The target was a 4'-phosphopantetheinyl transferase domain-containing protein from Rathayibacter iranicus: MGFVAVWGRSGADAEPRSMALALAGLLPVATSGRLSLARLATGAPVVRGTSALTVSFSRAPGMWAFALGRQPIGVDIERERQRPMESATHGGVFCSRGEIAAVEALPPHVRGTALLSIWALKEAAAKARGHGLSSDFPTWTAWPTERATIPRIDRSFARDLTPSTVVAVAVGTEE

The starting design was a 64-residue minibinder: MSRARVVSVASRNLGDVPDAVLRPARAHRDSGGREILIVPVTLSSGTRFEVALDEDAIEAALRR

Modelled complex:
């Protein structure tokens, strides 16, 4: 199995699609021609030139993320706009009890970033699963990543890009 | 797996991306305990992004 992802700040010369496609050559897939990226009528991205790759795209203010994989894949990039999230309010909407306890064990100044990571992981997982309601999020454990137990998700990770910006990737089980 | 090997593999595939400079990879771990290698990239314009490569993708590409 395998995946590649790419993320960065928006810029005039940063074409996330071209970079993702160039890196798709690292994936062990058979192709009959050049790979390209298109969108379905729904707006969802798809890869042309092979049936063996899945794709996910996400953006946040001034940021973008893109992932290609041989299994179902989701990517989510999230940026806090004004204030860090809090476990007592926001965490109750999407965290499991174990996640709340883990977040509250952290120093207060990093709890908002942890909550953002949990949200991004669950959004990426929902994308990788092909669907998912946010009402299911409290029943999933996504964080800390070594404790993750989300149905039909093989692997996931999150990366703090800044204290207020997180990217997450989730890879679904085959079929 | 050495980080220099990761940079070499990624650089080969980015050969068509204009003037990308790859910096040494940093390790990250996923929920299964497997390594994810993060490669910082800078374009000639100064634009920066990161590439995340799972170990299986790198191993498979190196066997071609």
């Amino acid at each position: 199995m395998g995946f590649v992802a790419v993320w960065g700040r928006s810029g005039a010369d940063a074409e996330p699609r071209s970079m993702a496609l160039a890196l798709a050559g690292l994936l062990p897939v058979a192709t009959s021609g050049r790979l390209s990226l298109a969108r379905l009528a729904t707006g969802a991205p798809v890869v042309r030139g092979t049936s063996a790759l899945t794709v996910s795209f996400s953006r946040a203010p001034g940021m973008w993320a893109f992932a290609l994989g041989r299994q179902p894949i989701g990517v989510d990039i999230e940026r806090e706009r004004q204030r860090p999230m809090e476990s007592a309010t926001h965490g109750g909407v999407f965290c499991s009890r174990g996640e709340i306890a883990a977040v509250e064990a952290l120093p207060p100044h990093v709890r908002g970033t942890a909550l953002l990571s949990i949200w991004a992981l669950k959004e990426a997982a929902a994308k990788a699963r092909g669907h998912g309601l946010s009402s299911d999020f409290p029943t999933w454990t996504a964080w800390p990543t070594e404790r993750a137990t989300i149905p039909r998700i093989d692997r996931s990770f999150a990366r703090d890009l800044t204290p207020s910006t997180v990217v997450a990737v989730a890879v679904g089980t085959e079929e | 797996m050495s980080r220099a090997r990761v940079v070499s593999v990624a650089s080969r595939n980015l050969g068509d991306v204009p003037d990308a400079v790859l910096r040494p990879a940093r390790a990250h771990r996923d929920s299964g305990g497997r390594e994810i290698l993060i490669v910082p990239v800078t374009l000639s314009s100064g634009t920066r992004f990161e590439v995340a490569l799972d170990e299986d993708a790198i191993e498979a590409a190196l066997r071609r």

The binder's third strand paired with the target strand running from Phe3 to Trp7. On one side, its helices met a hydrophobic stretch around target Leu23 and Leu26; on the other, its sheet faced target Arg155, Phe157 and Arg159. All structures and binding outcomes here were computed, and none was measured at the bench.

The first mutant put glutamate in place of binder Arg64, which hydrogen-bonded to the backbone of target Gly25 and Leu27. There was reason to expect weaker binding. Glutamate found no lasting partner, probably because it cannot donate hydrogen bonds to backbone carbonyls.

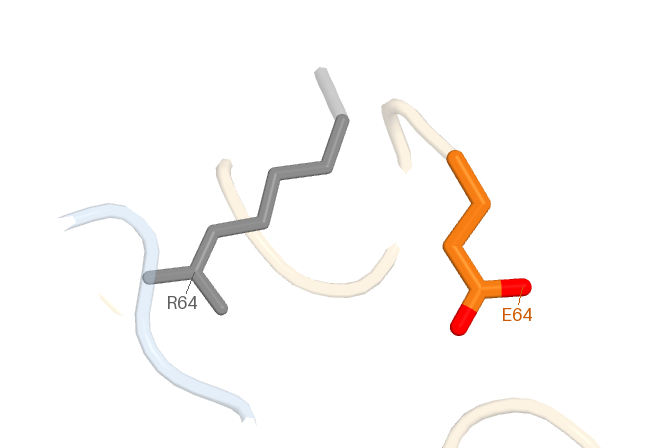
Glutamate in place of Arg64, old binder overlaid on the new pose, with the old side chain gray, the new orange, and no target residue (otherwise blue) near enough to draw. Here and below, any dashes link polar atoms that lie close in one sampled model; a bond that most other predictions lack is treated as absent in the text.

Next came isoleucine in place of Asp30 and aspartate in place of Glu50, whose original side chains formed salt bridges with target Arg155 and Arg159, respectively. The pair was likely a setback. Both bridges disappeared although much of the packing survived, suggesting that charge and reach mattered here.

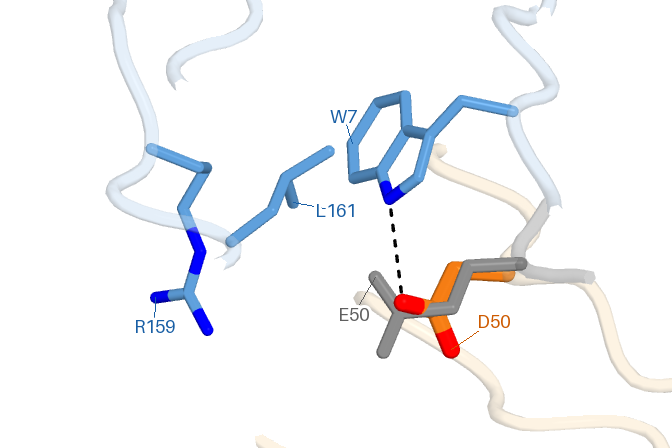
Aspartate in place of Glu50, with target Trp7, Arg159 and Leu161.

Then glycine went in place of Arg26, which sat near the like-charged target Arg159, and phenylalanine in place of Ala60, which touched target Pro28. Predicted binding trailed that of the working design. Phenylalanine still met only Pro28, and glycine may have loosened the binder's first strand even as it removed the repulsion.

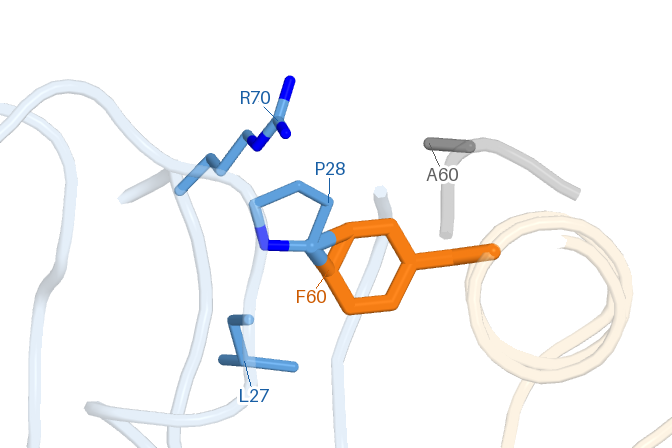
Phenylalanine in place of Ala60, with target Leu27, Pro28 and Arg70.

Another mutant combined threonine in place of Asp30, the partner of target Arg155, with glutamate in place of Arg64, the backbone donor. It was expected to grip more loosely. Threonine kept contact with target Phe157 but lost Arg155; still, the glutamate had already hurt alone and might explain the decline.

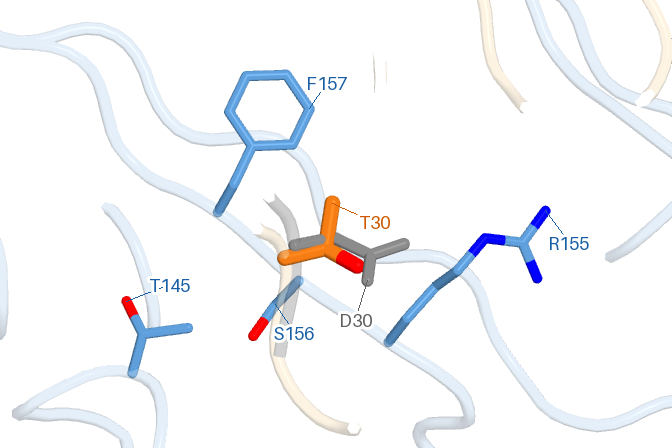
Threonine in place of Asp30, with target Thr145, Arg155, Ser156 and Phe157.

We move to tyrosine in place of Ile38, which lay against target Arg159, and asparagine in place of Thr47, which hydrogen-bonded to target Asp13. The model gave reason to expect weaker binding. Tyrosine added target Trp7 and Phe157, but the Asp13 bond vanished and the binder's first helix lost contacts, perhaps outweighing that gain.

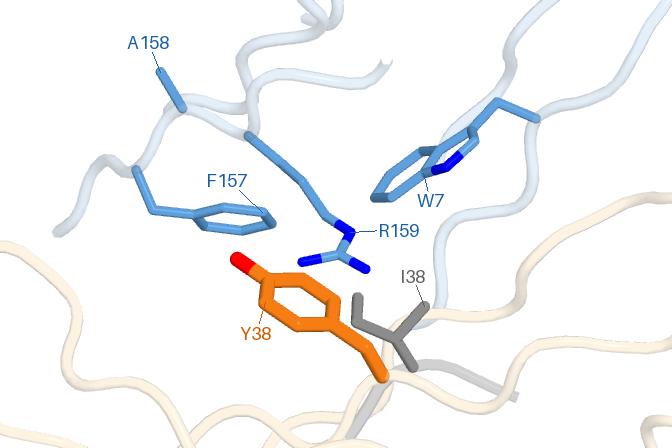
Tyrosine in place of Ile38, with target Trp7, Phe157, Ala158 and Arg159.

Serine then went in place of Asp54, at the end of the pairing strand, where aspartate touched target Gly2 and Phe3 and bridged to Arg155. This was likely an improvement, and it became the working design. Serine added a backbone-to-backbone hydrogen bond with Phe3, while binder Asp56 took over Arg155. The small residue apparently let the strand pairing extend without sacrificing a salt bridge.

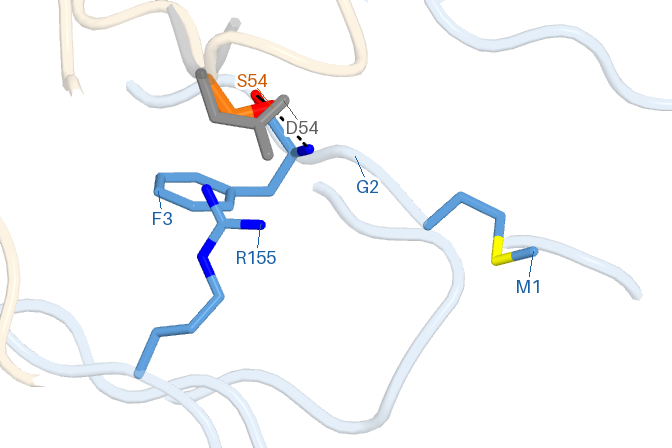
Serine in place of Asp54, with target Met1, Gly2, Phe3 and Arg155.

On that background came glutamine in place of Asn13, a first-helix residue resting on target Leu26. Modelled binding fell behind that of the working design. Glutamine settled against target Ser18, Met19 and Ala22, while binder Val51 and Leu53 lost target Leu23 and Leu26, hinting at an unfavorable shift in pose.

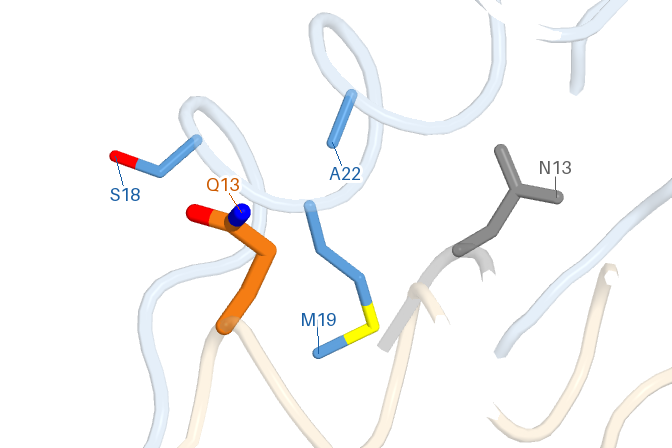
Glutamine in place of Asn13, old binder overlaid on the new pose, with target Ser18, Met19 and Ala22.

The next mutant had glutamine in place of Ile38, beside target Arg159, and serine in place of Ala52, which paired with target Ala5 and lay against Trp7. Its predicted grip was far looser. The model could not place the binder reliably, so contacts could not be read; both swaps put polar groups on a hydrophobic surface, a plausible cause.

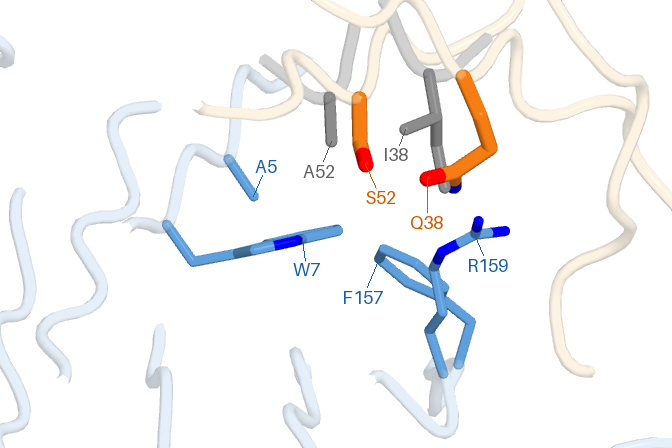
Serine in place of Ala52 and glutamine in place of Ile38, with target Ala5, Trp7, Phe157 and Arg159.

Then came isoleucine in place of Arg34, close to the like-charged target Arg155, and glutamate in place of Asp56, which bridged to that arginine and touched target Met1 and Gly2. Weaker binding was expected. Isoleucine rested on Arg155 and glutamate kept aspartate's contacts, so the cost may have lain in packing lost at target Leu23 and Leu26.

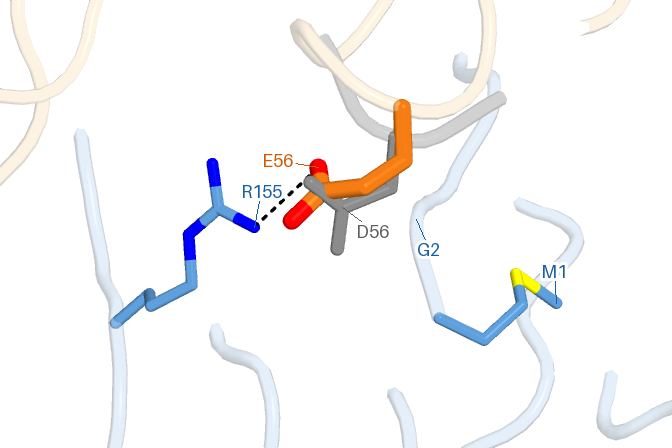
Glutamate in place of Asp56, with target Met1, Gly2 and Arg155.

Arginine went in place of Ser31, a loop residue hydrogen-bonded to target Ser156, alongside leucine in place of Ala57, which grazed target Val4 and its neighbors. These swaps were likely a setback. Leucine packed against target Val4 and Leu27, but the Ser156 bonds were gone, perhaps because arginine was too bulky for that close approach.

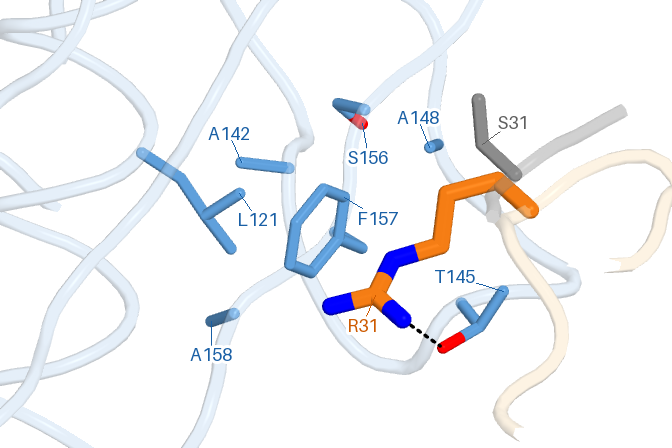
Arginine in place of Ser31, with target residues including Thr145, Ala148 and Ser156.

Serine in place of Ala52, against target Trp7, was then paired with glutamate in place of Asp56, the Arg155 partner. Predicted binding lagged far behind that of the working design. Again no trustworthy pose emerged. Ser52 was common to both collapses, which suggested a poorly tolerated hydroxyl there, though it was never tested alone.

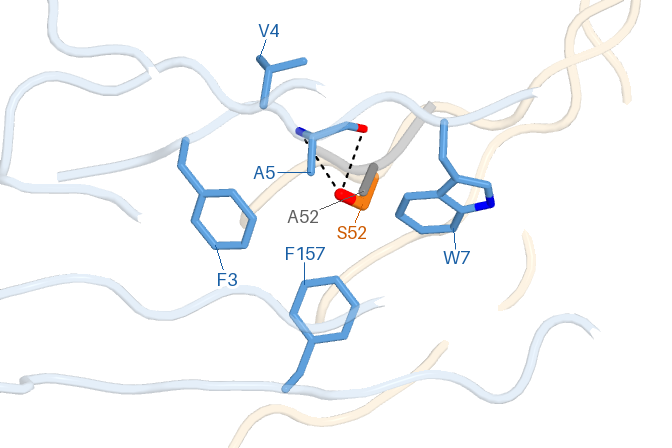
Serine in place of Ala52, with target Phe3, Val4, Ala5, Trp7 and Phe157.

Another combination put glutamine in place of Asn13, on target Leu26, and glutamate in place of Asp56, on target Arg155. The binder was predicted to grip more tightly, and both swaps joined the working design. Glutamine now hydrogen-bonded to the backbone of target Ala22 and touched Leu23, Gly25 and Leu26, while glutamate kept the salt bridge. Since glutamine alone had hurt, the longer acid may have permitted a pose that suited it.

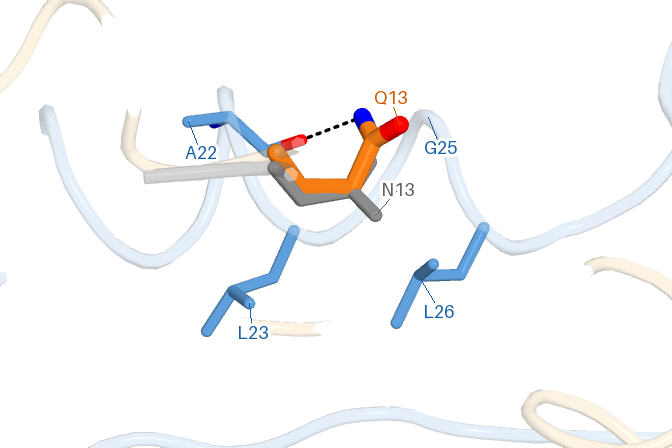
Glutamine in place of Asn13, with target Ala22, Leu23, Gly25 and Leu26.

Next were arginine in place of Gly32 and leucine in place of Val39, neither original residue having a steady target contact. There was reason to expect neither stronger nor weaker binding, and the working design stood. Leucine stayed off the interface, while arginine bridged to target Asp154, a gain possibly offset by neighboring Arg155.

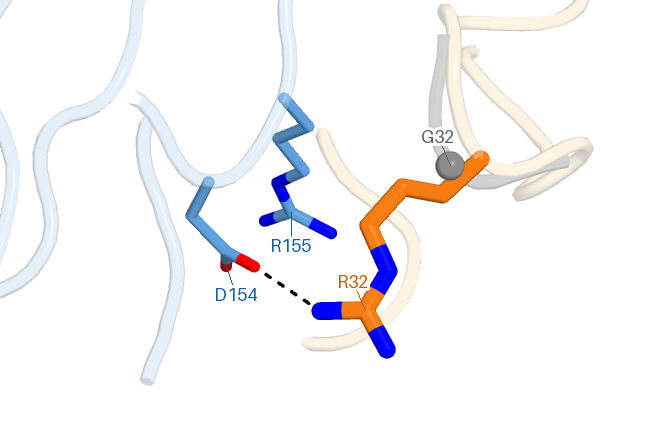
Arginine in place of Gly32, with target Asp154 and Arg155.

Then arginine went in place of Asp16, a loop residue without a regular partner, and isoleucine in place of Phe49, which nestled among target Val6, Trp7, Gly8, Ser10, Glu15, Pro16 and Met19. This was likely a step backward. Arginine only brushed target Asp13. Isoleucine kept Val6 and Gly8 and met target Trp64 but lost the rest, presumably a poorer fit than the flat ring.

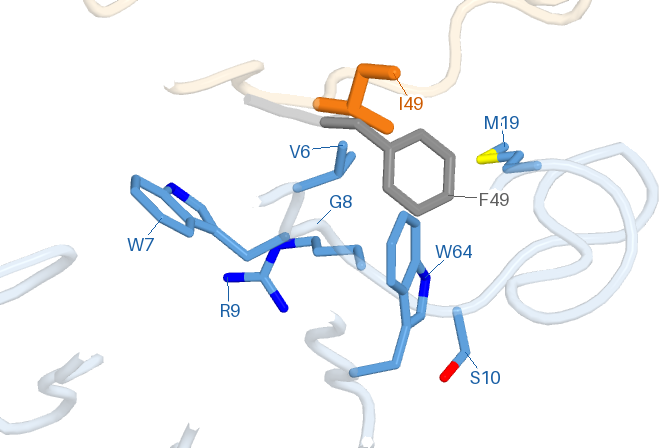
Isoleucine in place of Phe49, with target residues including Val6, Gly8, Met19 and Trp64.

A single swap put leucine in place of Ala10, which lightly touched target Leu23. Computed binding trailed that of the working design. Leucine merely skimmed target Leu23 and Leu26, and binder Val17 and Val51 lost contacts, as though the bulk had nudged the helix aside.

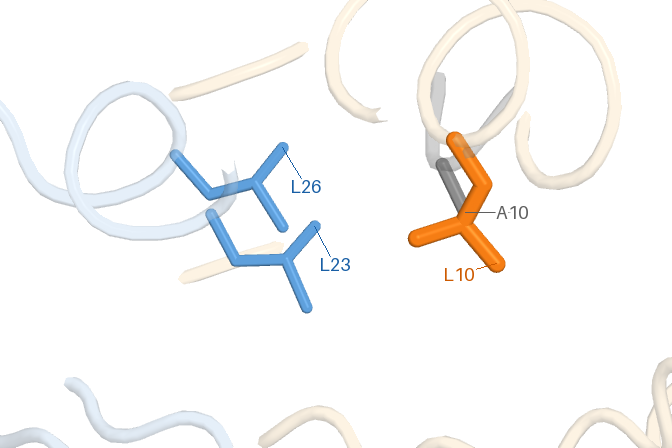
Leucine in place of Ala10, with target Leu23 and Leu26.

Tyrosine then went in place of both Arg34, against target Arg155, and Phe49, in its pocket by target Val6 and Met19. The expected grip was much looser. Tyr34 still lay on Arg155, but Tyr49 met only target Val6 and Trp64, and binder Gln13 lost target Gly25 and Leu26. The pocket may have had no room for a hydroxyl, though neither swap was isolated.

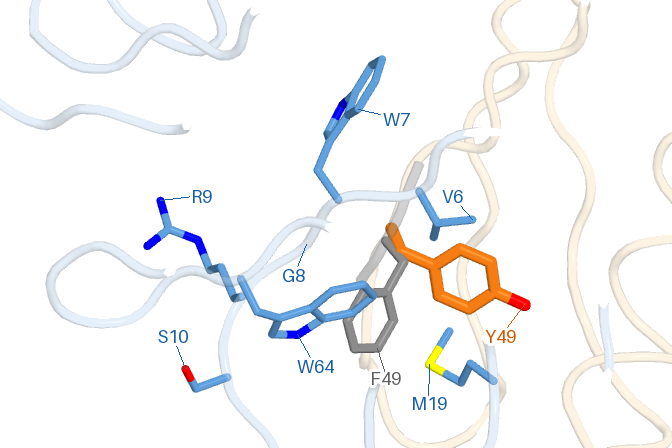
Tyrosine in place of Phe49, with target residues including Val6, Met19 and Trp64.

Arginine in place of Asp16 was also combined with glutamate in place of Arg23, both at loop positions lacking steady target contacts. The prediction pointed to weaker binding. Neither new residue engaged the target, and the contacts offered no clear explanation.

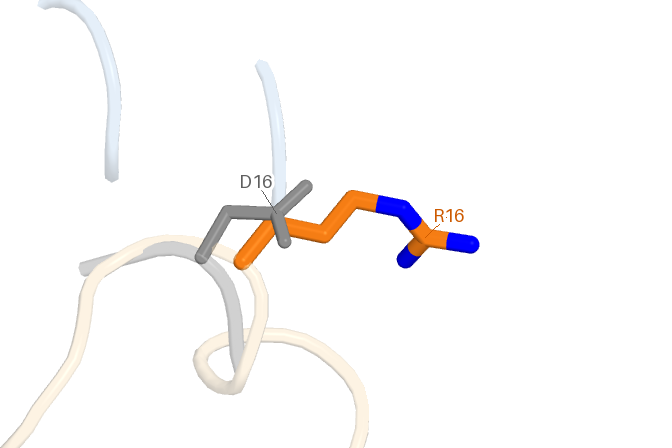
Arginine in place of Asp16, with no target residue near enough to draw.

The best design overall therefore carried Gln13, Ser54 and Glu56, and was predicted, with a confidently modelled interface, to bind far better than the start: MSRARVVSVASRQLGDVPDAVLRPARAHRDSGGREILIVPVTLSSGTRFEVALSEEAIEAALRR

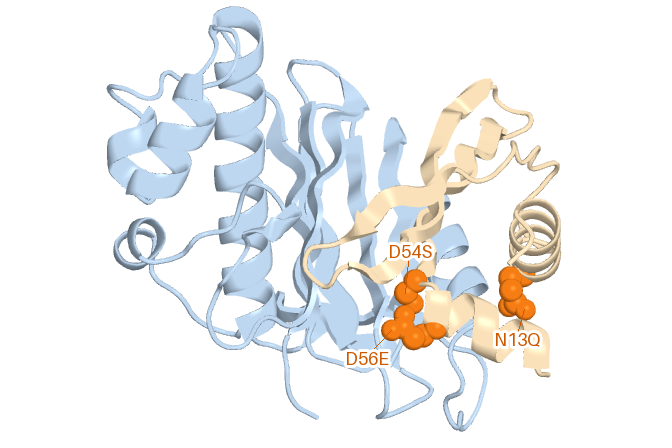
The whole final complex, target pale blue and binder pale orange, with side chains that differ from the start as orange spheres.

So what did this target want? The predictions favored an unbroken pairing with its Phe3-to-Trp7 strand, with phenylalanine filling the pocket at binder position 49, small nonpolar alanine at 52 and serine at 54. They favored acids at binder positions 30 and 56 for target Arg155, and the reach of glutamate at 50 for target Arg159.

Along the target's helix, they favored hydrophobic packing from binder Leu14, Val51 and Leu53, glutamine at 13 when accompanied by Glu56, and arginine at 64 as a hydrogen-bond donor. Across the sheet, they supported keeping binder Ile38 and compact Ser31. They argued against an acid at 64 or extra bulk at 10 and, less directly because those swaps came in pairs, against a polar group at 52 or replacing the phenylalanine at 49.